# A nanobody against Lactococcus ribosomal protein L5

A helical lysine, its long side chain tipped with a positive charge, marks this site on Lactococcus ribosomal protein L5. Around it lie loops and strands bearing leucines, tyrosines and glutamines. The binder is a 115-residue nanobody, numbered sequentially along its chain. All structures and binding outcomes here are computed, and none is measured.

Target sequence: MIKIPINATKLLGSKVTVDKTIEPVAPRAGVESGYTKYSATSPLQPQGFELRVPNGKGAKPTRRQEVVLTDVTVAYVRNRTPKGKYSQEYVVYAEALKLA

Starting nanobody: QVQLVESGGGLVQAGGSLRLSCAASGFTYGPPSLAWYRQAPGKEREWVAAILTVFDLRKYADSVKGRFTISRDNAKNTVYLQMNSLKPEDTAVYYCYVDNRGDYWGQGTQVTVSA

Folding the sequences together gives this model.
């Protein structure tokens, strides 16, 4: 998965809310460090997006917590639907998460 | 200073089409992600569609998928909402929105779909 650096404000705006913590993911040696998955929204995308933050890198938000993200990158994912079309998805990575 | 101006609204019969425009200005390094919202009388403003900057990814509310298409002309700094197969329930004031260190809304453009 290739991550692309992006200005967080241009992609997400300045108002990002973590709706809930989904799950922590353990590190896989030689593949990736451990991270925690969050469900997040913004007024640009109220349907939500997945946010991943390295374990131990920032505050632990409560439910429906406004946050500030540091060093945002995105990974683009293209999934083929059952009807033979594809959908464009992305996952947001931040190096740290702070409470707003 | 960021400014957003919607245009292209009007009265149309059900099954018809309209194209809305959002002219955006005041951005130095290209436009940020942009969303369309709409508000029908007596209802809360609801999200309709968005175009996201990094990949020009396009997202739609379920109620408009397959009927509406969002697009962008970077040379004109304009985002479009092509609305096909219009239904009376699409009647609303349509607003474009950006968050560029603050909320920026256009003035709105009225879309009225008659039965």
């Amino acid at each position: 998965m290739i991550k692309i650096p992006i200005n967080a404000t241009k992609l997400l705006g300045s108002k990002v809310t973590v709706d809930k913590t989904i799950e922590p993911v353990a590190p896989r040696a030689g593949v990736e460090s451990g991270y925690t998955k969050y469900s997040a929204t913004s007024p640009l995308q109220p349907q939500g997006f997945e946010l991943r933050v390295p374990n131990g890198k920032g505050a632990k938000p409560t439910r429906r917590q406004e946050v500030v993200l540091t060093d945002v990158t995105v990974a683009y994912v293209r999934n083929r639907t059952p009807k033979g079309k594809y959908s464009q998805e992305y996952v947001v990575y931040a190096e740290a998460l702070k409470l707003a | 200073q960021v400014q957003l101006v919607e245009s292209g609204g009007g009265l149309v019969q059900a099954g018809g089409s309209l194209r809305l425009s959002c002219a955006a200005s005041g951005f130095t390094y290209g436009p940020p992600s942009l969303a369309w919202y709409r508000q029908a009388p007596g209802k809360e403003r609801e999200w309709v569609a968005a175009i996201l900057t990094v990949f020009d990814l396009r997202k739609y509310a379920d109620s408009v998928k397959g009927r509406f298409t969002i697009s962008r002309d970077n040379a004109k700094n304009t985002v479009y909402l092509q609305m096909n197969s219009l239904k009376p329930e699409d009647t609303a004031v349509y607003y474009c929105y950006v968050d560029n260190r603050g909320d920026y809304w256009g003035q709105g453009t009225q879309v009225t779909v008659s039965a």

Initially, the nanobody's CDR1 loop meets target K10 and L11, CDR2 covers target V74, Y76 and Y90, and CDR3 reaches target G13 to K15. Framework residues line the target's P43 to Q47 loop. Each step applies scripted changes to the baseline, the best design so far.

## T53L+F55Y

In CDR2, T53 grazes target K10 and L11, while F55 rests against target I4, V74 and Y76. The variant is predicted to bind much more weakly. It has no reliable placement, so contacts cannot show whether the larger leucine or the added hydroxyl is responsible.

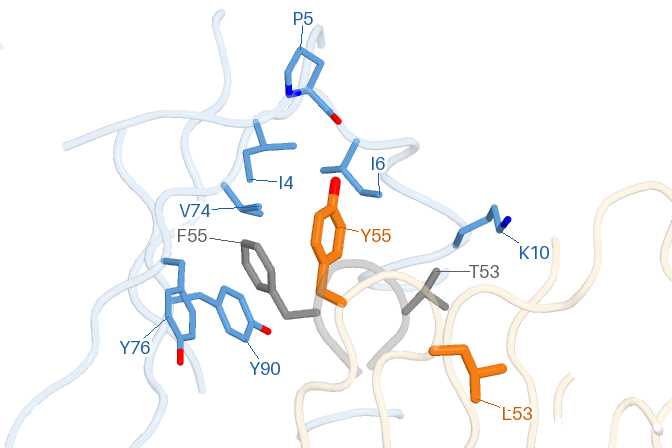
T53L+F55Y overlaid on the baseline pose near target I4, K10, V74 and Y76, with old side chains gray, new ones orange and target residues blue. Each close-up shows one of several predicted models, with close polar atoms joined by dashes; only those that persist from model to model count as bonds in the text.

## L34N+Y97W+D103Y

L34 in CDR1 brushes target L44. In CDR3, Y97 lies against target P43 and L44, and D103 forms a salt bridge with target K15. Predicted binding is far weaker, with no dependable pose. Tyrosine cannot keep the charge pair, and tryptophan may crowd the target loop.

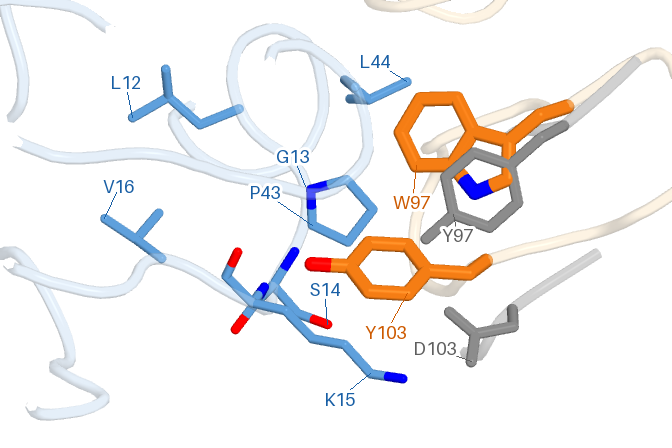
Y97W+D103Y overlaid on the baseline pose near target K15, P43 and L44.

## G30R+Y97N

G30 in CDR1 is marginally in contact with target K10, and Y97 covers target P43 and L44. This pair is also predicted to bind much more weakly, and its position is uncertain. Asparagine probably covers the nonpolar patch poorly, while arginine could repel the lysine.

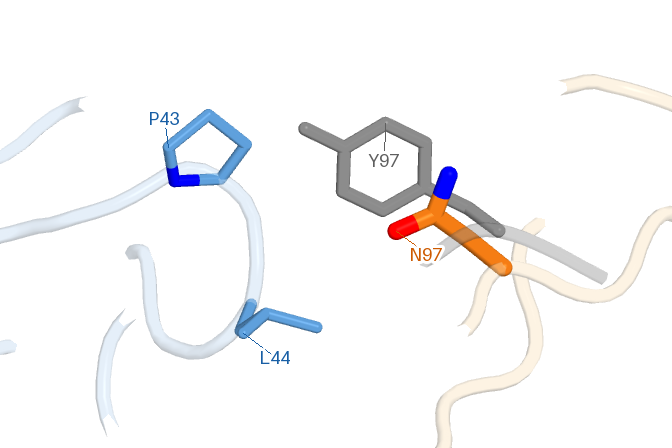
Y97N overlaid on the baseline pose beside target P43 and L44.

## Y29S+G102S

Y29 in CDR1 hydrogen-bonds to target K10 through its backbone, and G102 in CDR3 skims target S14. The model predicts much weaker binding. S29 keeps the bond and S102 makes no lasting contact, but nanobody S33 loses its backbone pairing with target K10 and its hold on target L11. An indirect disturbance of CDR1 is plausible.

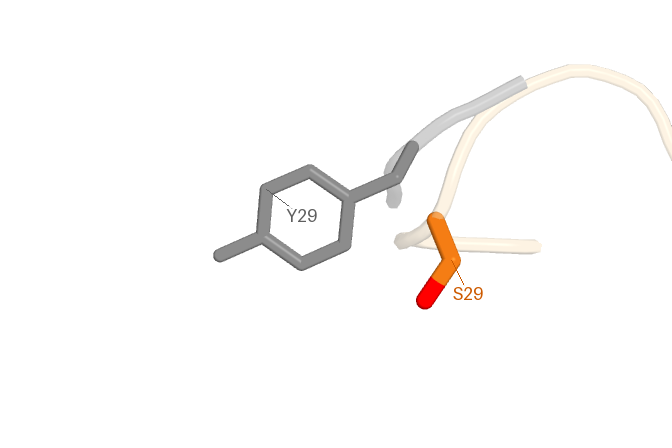
Y29S, with the baseline nanobody overlaid on the new pose and no target residue close enough to draw.

## S33K+L52N+Y97R

S33 in CDR1 hydrogen-bonds to the backbone of target K10 and L11 and nestles against target L11 and L44. L52 in CDR2 contacts target Q45 and Y90, and Y97 meets target P43 and L44. Binding is predicted to weaken sharply, and no credible pose emerges. All three replacements bring polar or charged groups to largely nonpolar contacts, a likely cost.

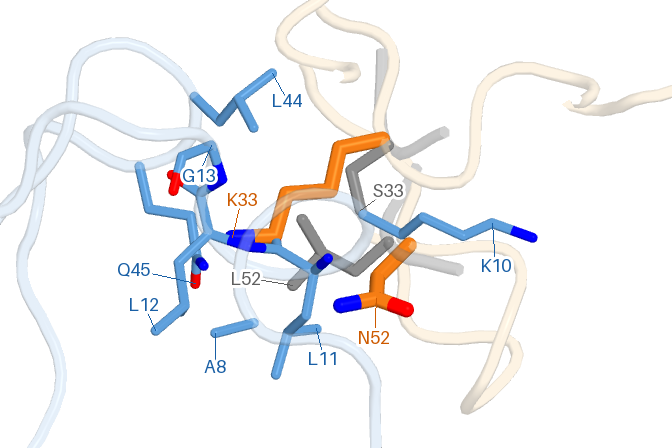
S33K+L52N overlaid on the baseline pose near target K10, L11, L44 and Q45.

## P31E+P32Y+R101G

Both CDR1 prolines only graze target K10, and R101 in CDR3 lightly contacts target T9 and S14. The variant is predicted to bind more tightly and becomes the baseline.

E31 forms a salt bridge with target K10, and both E31 and Y32 lie against that lysine. G101 remains peripheral. Engaging the lysine's charge and its hydrocarbon stem probably outweighs two losses: the side-on contact of S33 with target L11 and the bond from nanobody D99 to the target K15 backbone. The individual contributions are not separated.

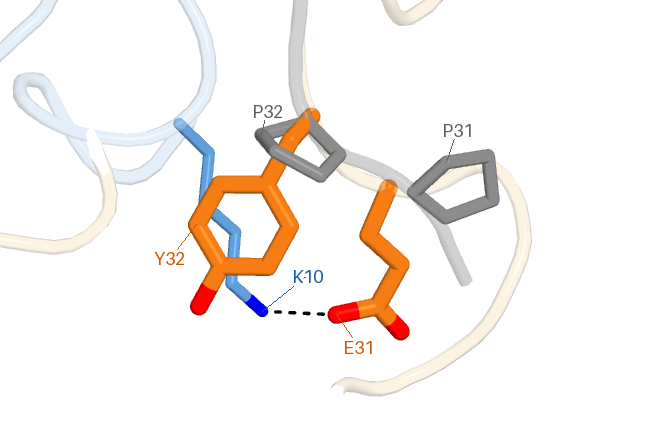
P31E+P32Y beside target K10, with the earlier nanobody overlaid on the new pose.

## E31G+V54L

E31 pairs with target K10, while V54 in CDR2 touches target I4 and I6. Much weaker binding is predicted. G31 scarcely reaches the lysine, L54 keeps only target I6, and framework Y60 loses its backbone bond to target Q47. The missing salt bridge is a likely contributor.

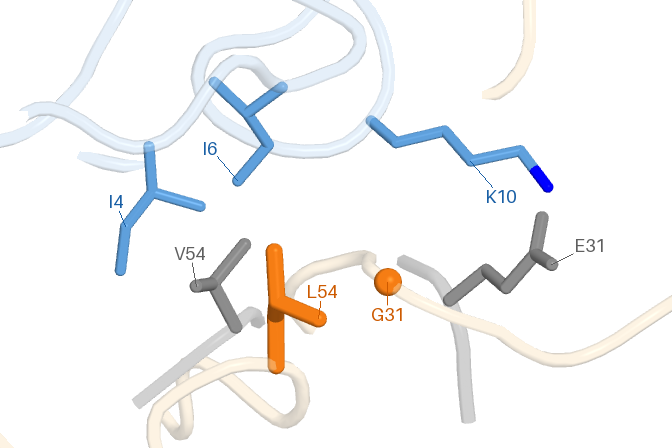
E31G+V54L with target I4, I6 and K10.

## S33N+L57F+K59Y

S33 binds the backbone of target K10 and L11. In CDR2, L57 leans on target Q88 and Y90, while K59, which initially paired with target E89, now only skims target Q45, Q88 and Y90. The variant is predicted to bind far more weakly and cannot be placed reliably. Each replacement is bulkier, so crowding is possible.

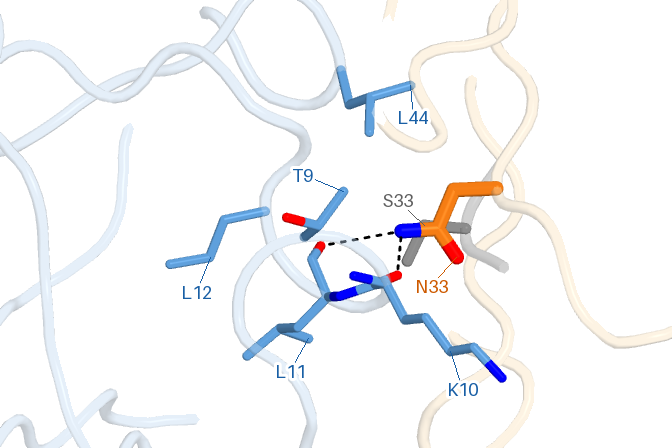
S33N with target K10, L11 and L44.

## Y32E+F55Y

Y32 flanks target K10, and F55 contacts target I4, V74 and Y76. Predicted binding is weaker. E32 still lies along the lysine but forms no salt bridge. Y55 touches target I4 and Y90, giving up V74 and Y76, which suggests that its hydroxyl suits this hydrophobic patch poorly.

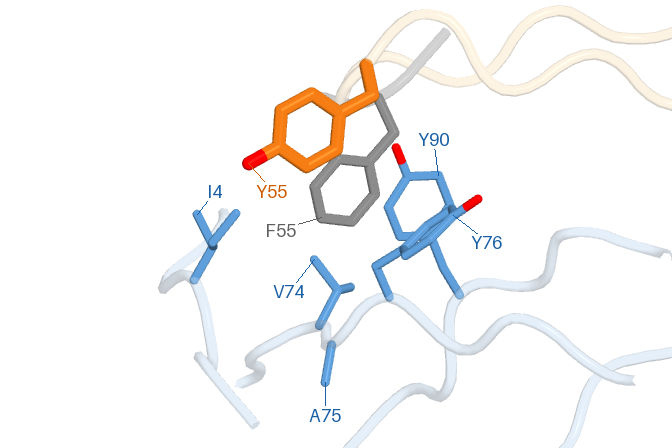
F55Y with target I4, V74, Y76 and Y90.

## E31V+L34N+K59R

E31 supplies the salt bridge to target K10. L34 brushes target L44, and K59 skims target Q45, Q88 and Y90. Together the changes are predicted to weaken binding greatly, leaving the pose unresolved. Valine cannot pair with the lysine, and asparagine at 34 may unsettle the nanobody's own fold.

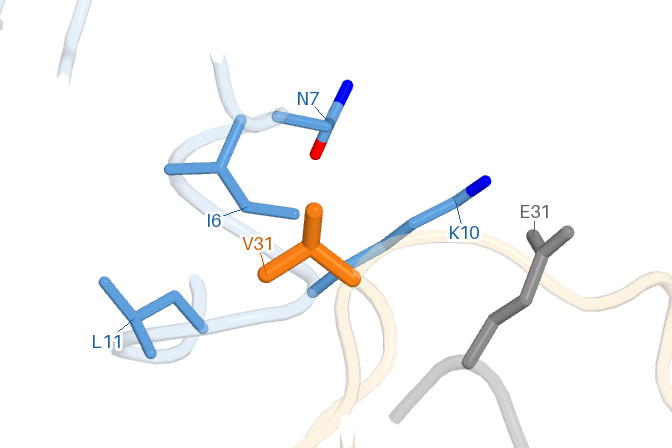
E31V overlaid on the baseline pose near target I6, K10 and L11.

## S33T+R58T

S33 sits between the target's K10 and L11 backbone and its L44, whereas R58 in CDR2 has no regular target partner. The variant is predicted to bind much more weakly, without a trustworthy pose. Threonine keeps the hydroxyl, so its extra methyl may not fit, although an indirect effect of R58T remains possible.

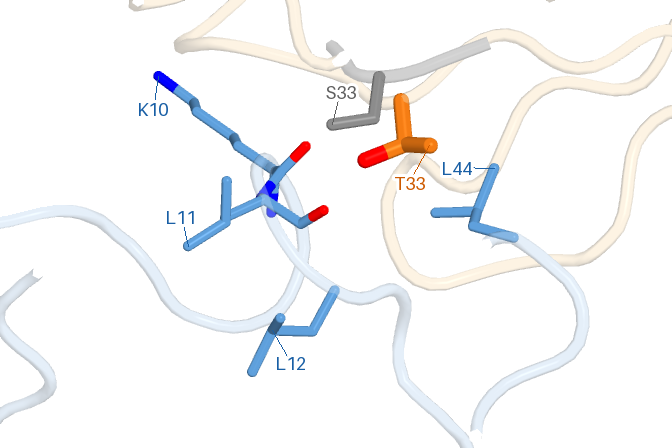
S33T overlaid on the baseline pose near target K10, L11 and L44.

## S33K+D99L

S33 bonds to the target helix. D99 in CDR3 lies against target G13 and S14, hydrogen-bonding to the serine's side chain and backbone. Far weaker binding is expected, and the model finds no convincing arrangement. Leucine cannot make aspartate's side-chain bonds, and lysine is probably too long for position 33.

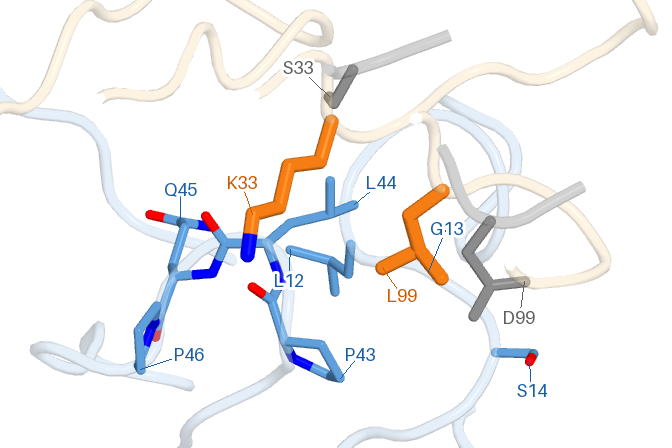
S33K+D99L overlaid on the baseline pose near target G13, S14 and L44.

## S33T+D99G

The same two residues, bonded to target K10 and L11 and to target S14, now become threonine and glycine. Again the prediction is much weaker binding with an uncertain pose. Glycine adds no bulk, so lost hydrogen bonds could explain both replacements of D99, though S33T alone might suffice here.

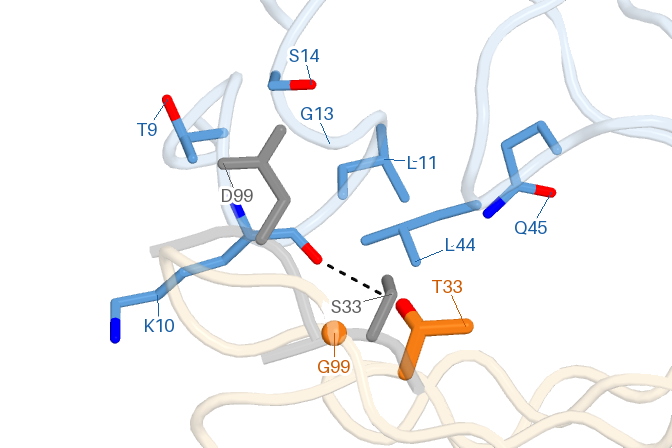
S33T+D99G with target K10, L11, S14 and L44.

## T53R+D99L

In this baseline T53 rests against target K10 and L11, and D99 holds target S14. The pair is predicted to bind far more weakly and yields no reliable complex. Arginine brings bulk and like charge toward the lysine, while leucine removes a polar anchor, and either could be costly.

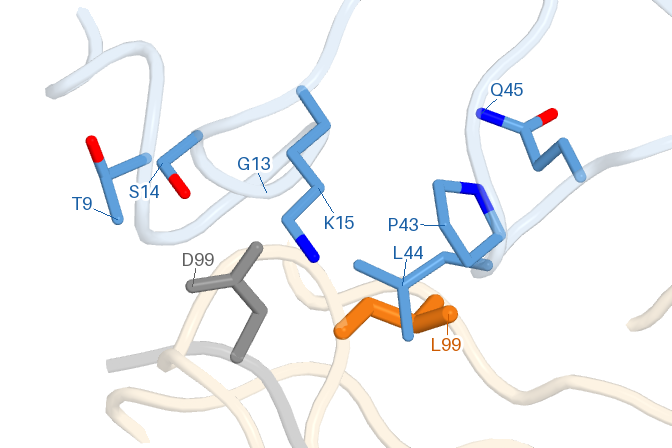
D99L overlaid on the baseline pose near target G13, S14 and K15.

## G30N+L57I

G30 now has no consistent target contact, and L57 lies against target Q88 and Y90. Tighter binding is predicted, and both changes carry forward. N30 stays clear of the target, while I57 contacts target Y76 and Y90. Trading a glutamine neighbour for a second aromatic ring may suit an aliphatic side chain, though N30 could also help by shaping CDR1.

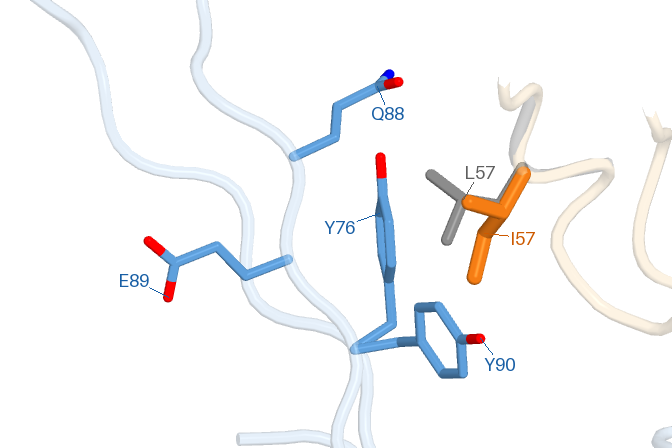
L57I with target Y76, Q88 and Y90.

## E31G+S33T

E31 pairs with the side chain of target K10, and S33 bonds to its backbone. The variant is predicted to bind much more weakly, with no well-defined placement. Disturbing both holds on one lysine is a plausible cause, consistent with earlier changes at these positions.

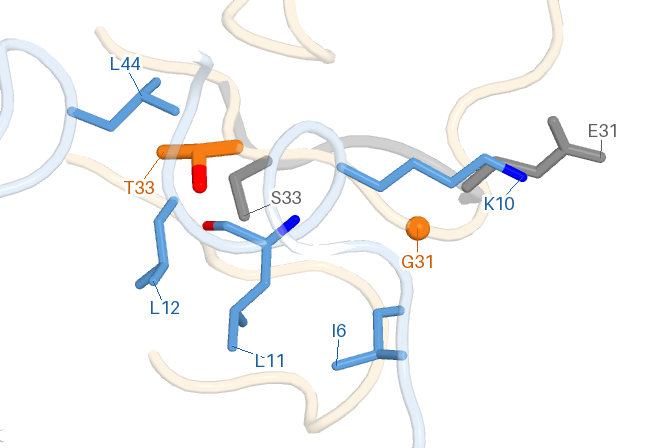
E31G+S33T overlaid on the baseline pose near target K10, L11 and L44.

## Y29I+F55I

Y29 no longer makes a stable target contact, while F55 covers target I4, V74 and Y76. This variant is predicted to bind more tightly and replaces the baseline.

I29 remains off the interface. I55 contacts target L11, V74, Y76 and Y90 and adds a backbone hydrogen bond to Y76, while nanobody A35 loses contact with target L44. A compact, branched side chain may let CDR2 settle closer than either aromatic ring allows, although I29 may contribute indirectly.

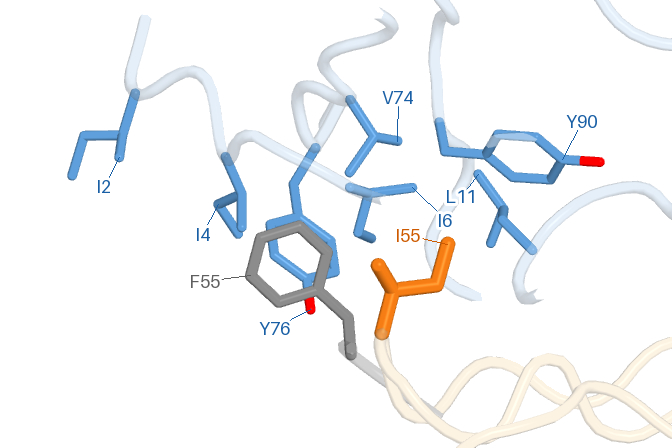
F55I with target L11, V74, Y76 and Y90.

## Y32E+A50F+D103V

Y32 flanks target K10, A50 in CDR2 grazes target L44 and Q45, and D103 pairs with target K15. Predicted binding falls steeply.

F50 presses against target L44 and Q45, and nanobody A35 regains target L44. However, E32 hardly reaches the lysine and V103 loses the salt bridge. Nanobody L52 shifts from target Q45 and Y90 to L11, and V54 leaves target I6. The new ring may displace CDR2, adding to the losses at both lysines.

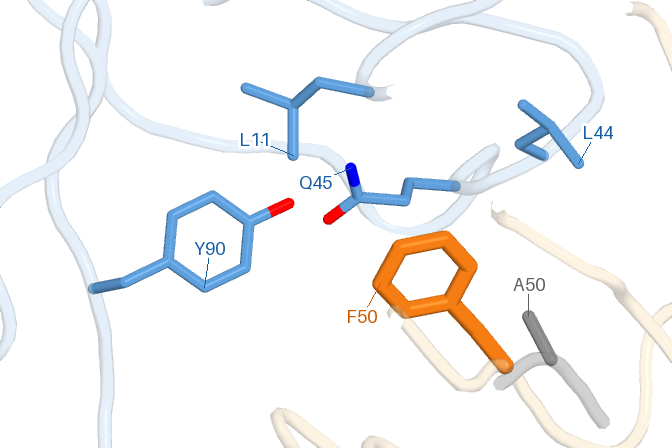
A50F with target L11, L44, Q45 and Y90.

## S33D+I57G

S33 anchors the target K10 and L11 backbone, and I57 contacts target Y76 and Y90. The variant is predicted to bind much more weakly and adopts a different pose. D33 hydrogen-bonds to target Q88 instead, and G57 has no lasting partner. Losing two anchors probably undermines the original arrangement.

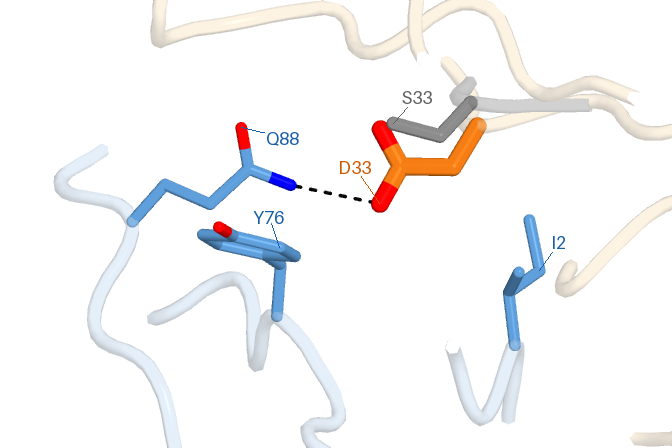
S33D near target I2, Y76 and Q88, with the baseline nanobody overlaid on the new pose.

## The resulting design and what the site favors

The best design carries Y29I+G30N+P31E+P32Y+F55I+L57I+R101G. It is predicted to bind much more tightly than the starting nanobody, with a confidently modelled interface.

Final sequence: QVQLVESGGGLVQAGGSLRLSCAASGFTINEYSLAWYRQAPGKEREWVAAILTVIDIRKYADSVKGRFTISRDNAKNTVYLQMNSLKPEDTAVYYCYVDNGGDYWGQGTQVTVSA

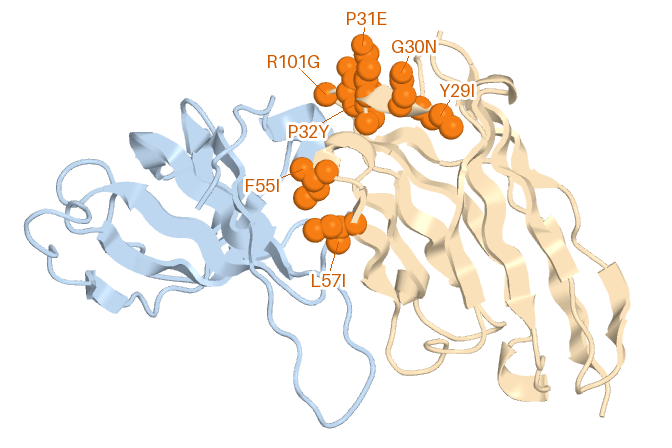
The final complex, with the target pale blue, the nanobody pale orange and side chains that differ from the start as orange spheres.

The predictions favor surrounding target K10 with an acid at nanobody position 31, a tyrosine at 32 and a small serine at 33 that bonds to the helix backbone. In CDR2 they favor aliphatic residues: L52 and V54, with I55 and I57 against the target's Y76 and Y90 surface. Nanobody Y37, W47, Y60 and Y97 hold the target's P43 to Q47 loop, while D99 and D103 supply polar partners for target S14 and K15.

Because changes always come in groups, these preferences are inferences. The predictions disfavor enlarging S33, removing the acids at 31, 99 or 103, replacing Y32 or Y97, and placing tyrosine at 55 or bulkier residues at 50 and 53.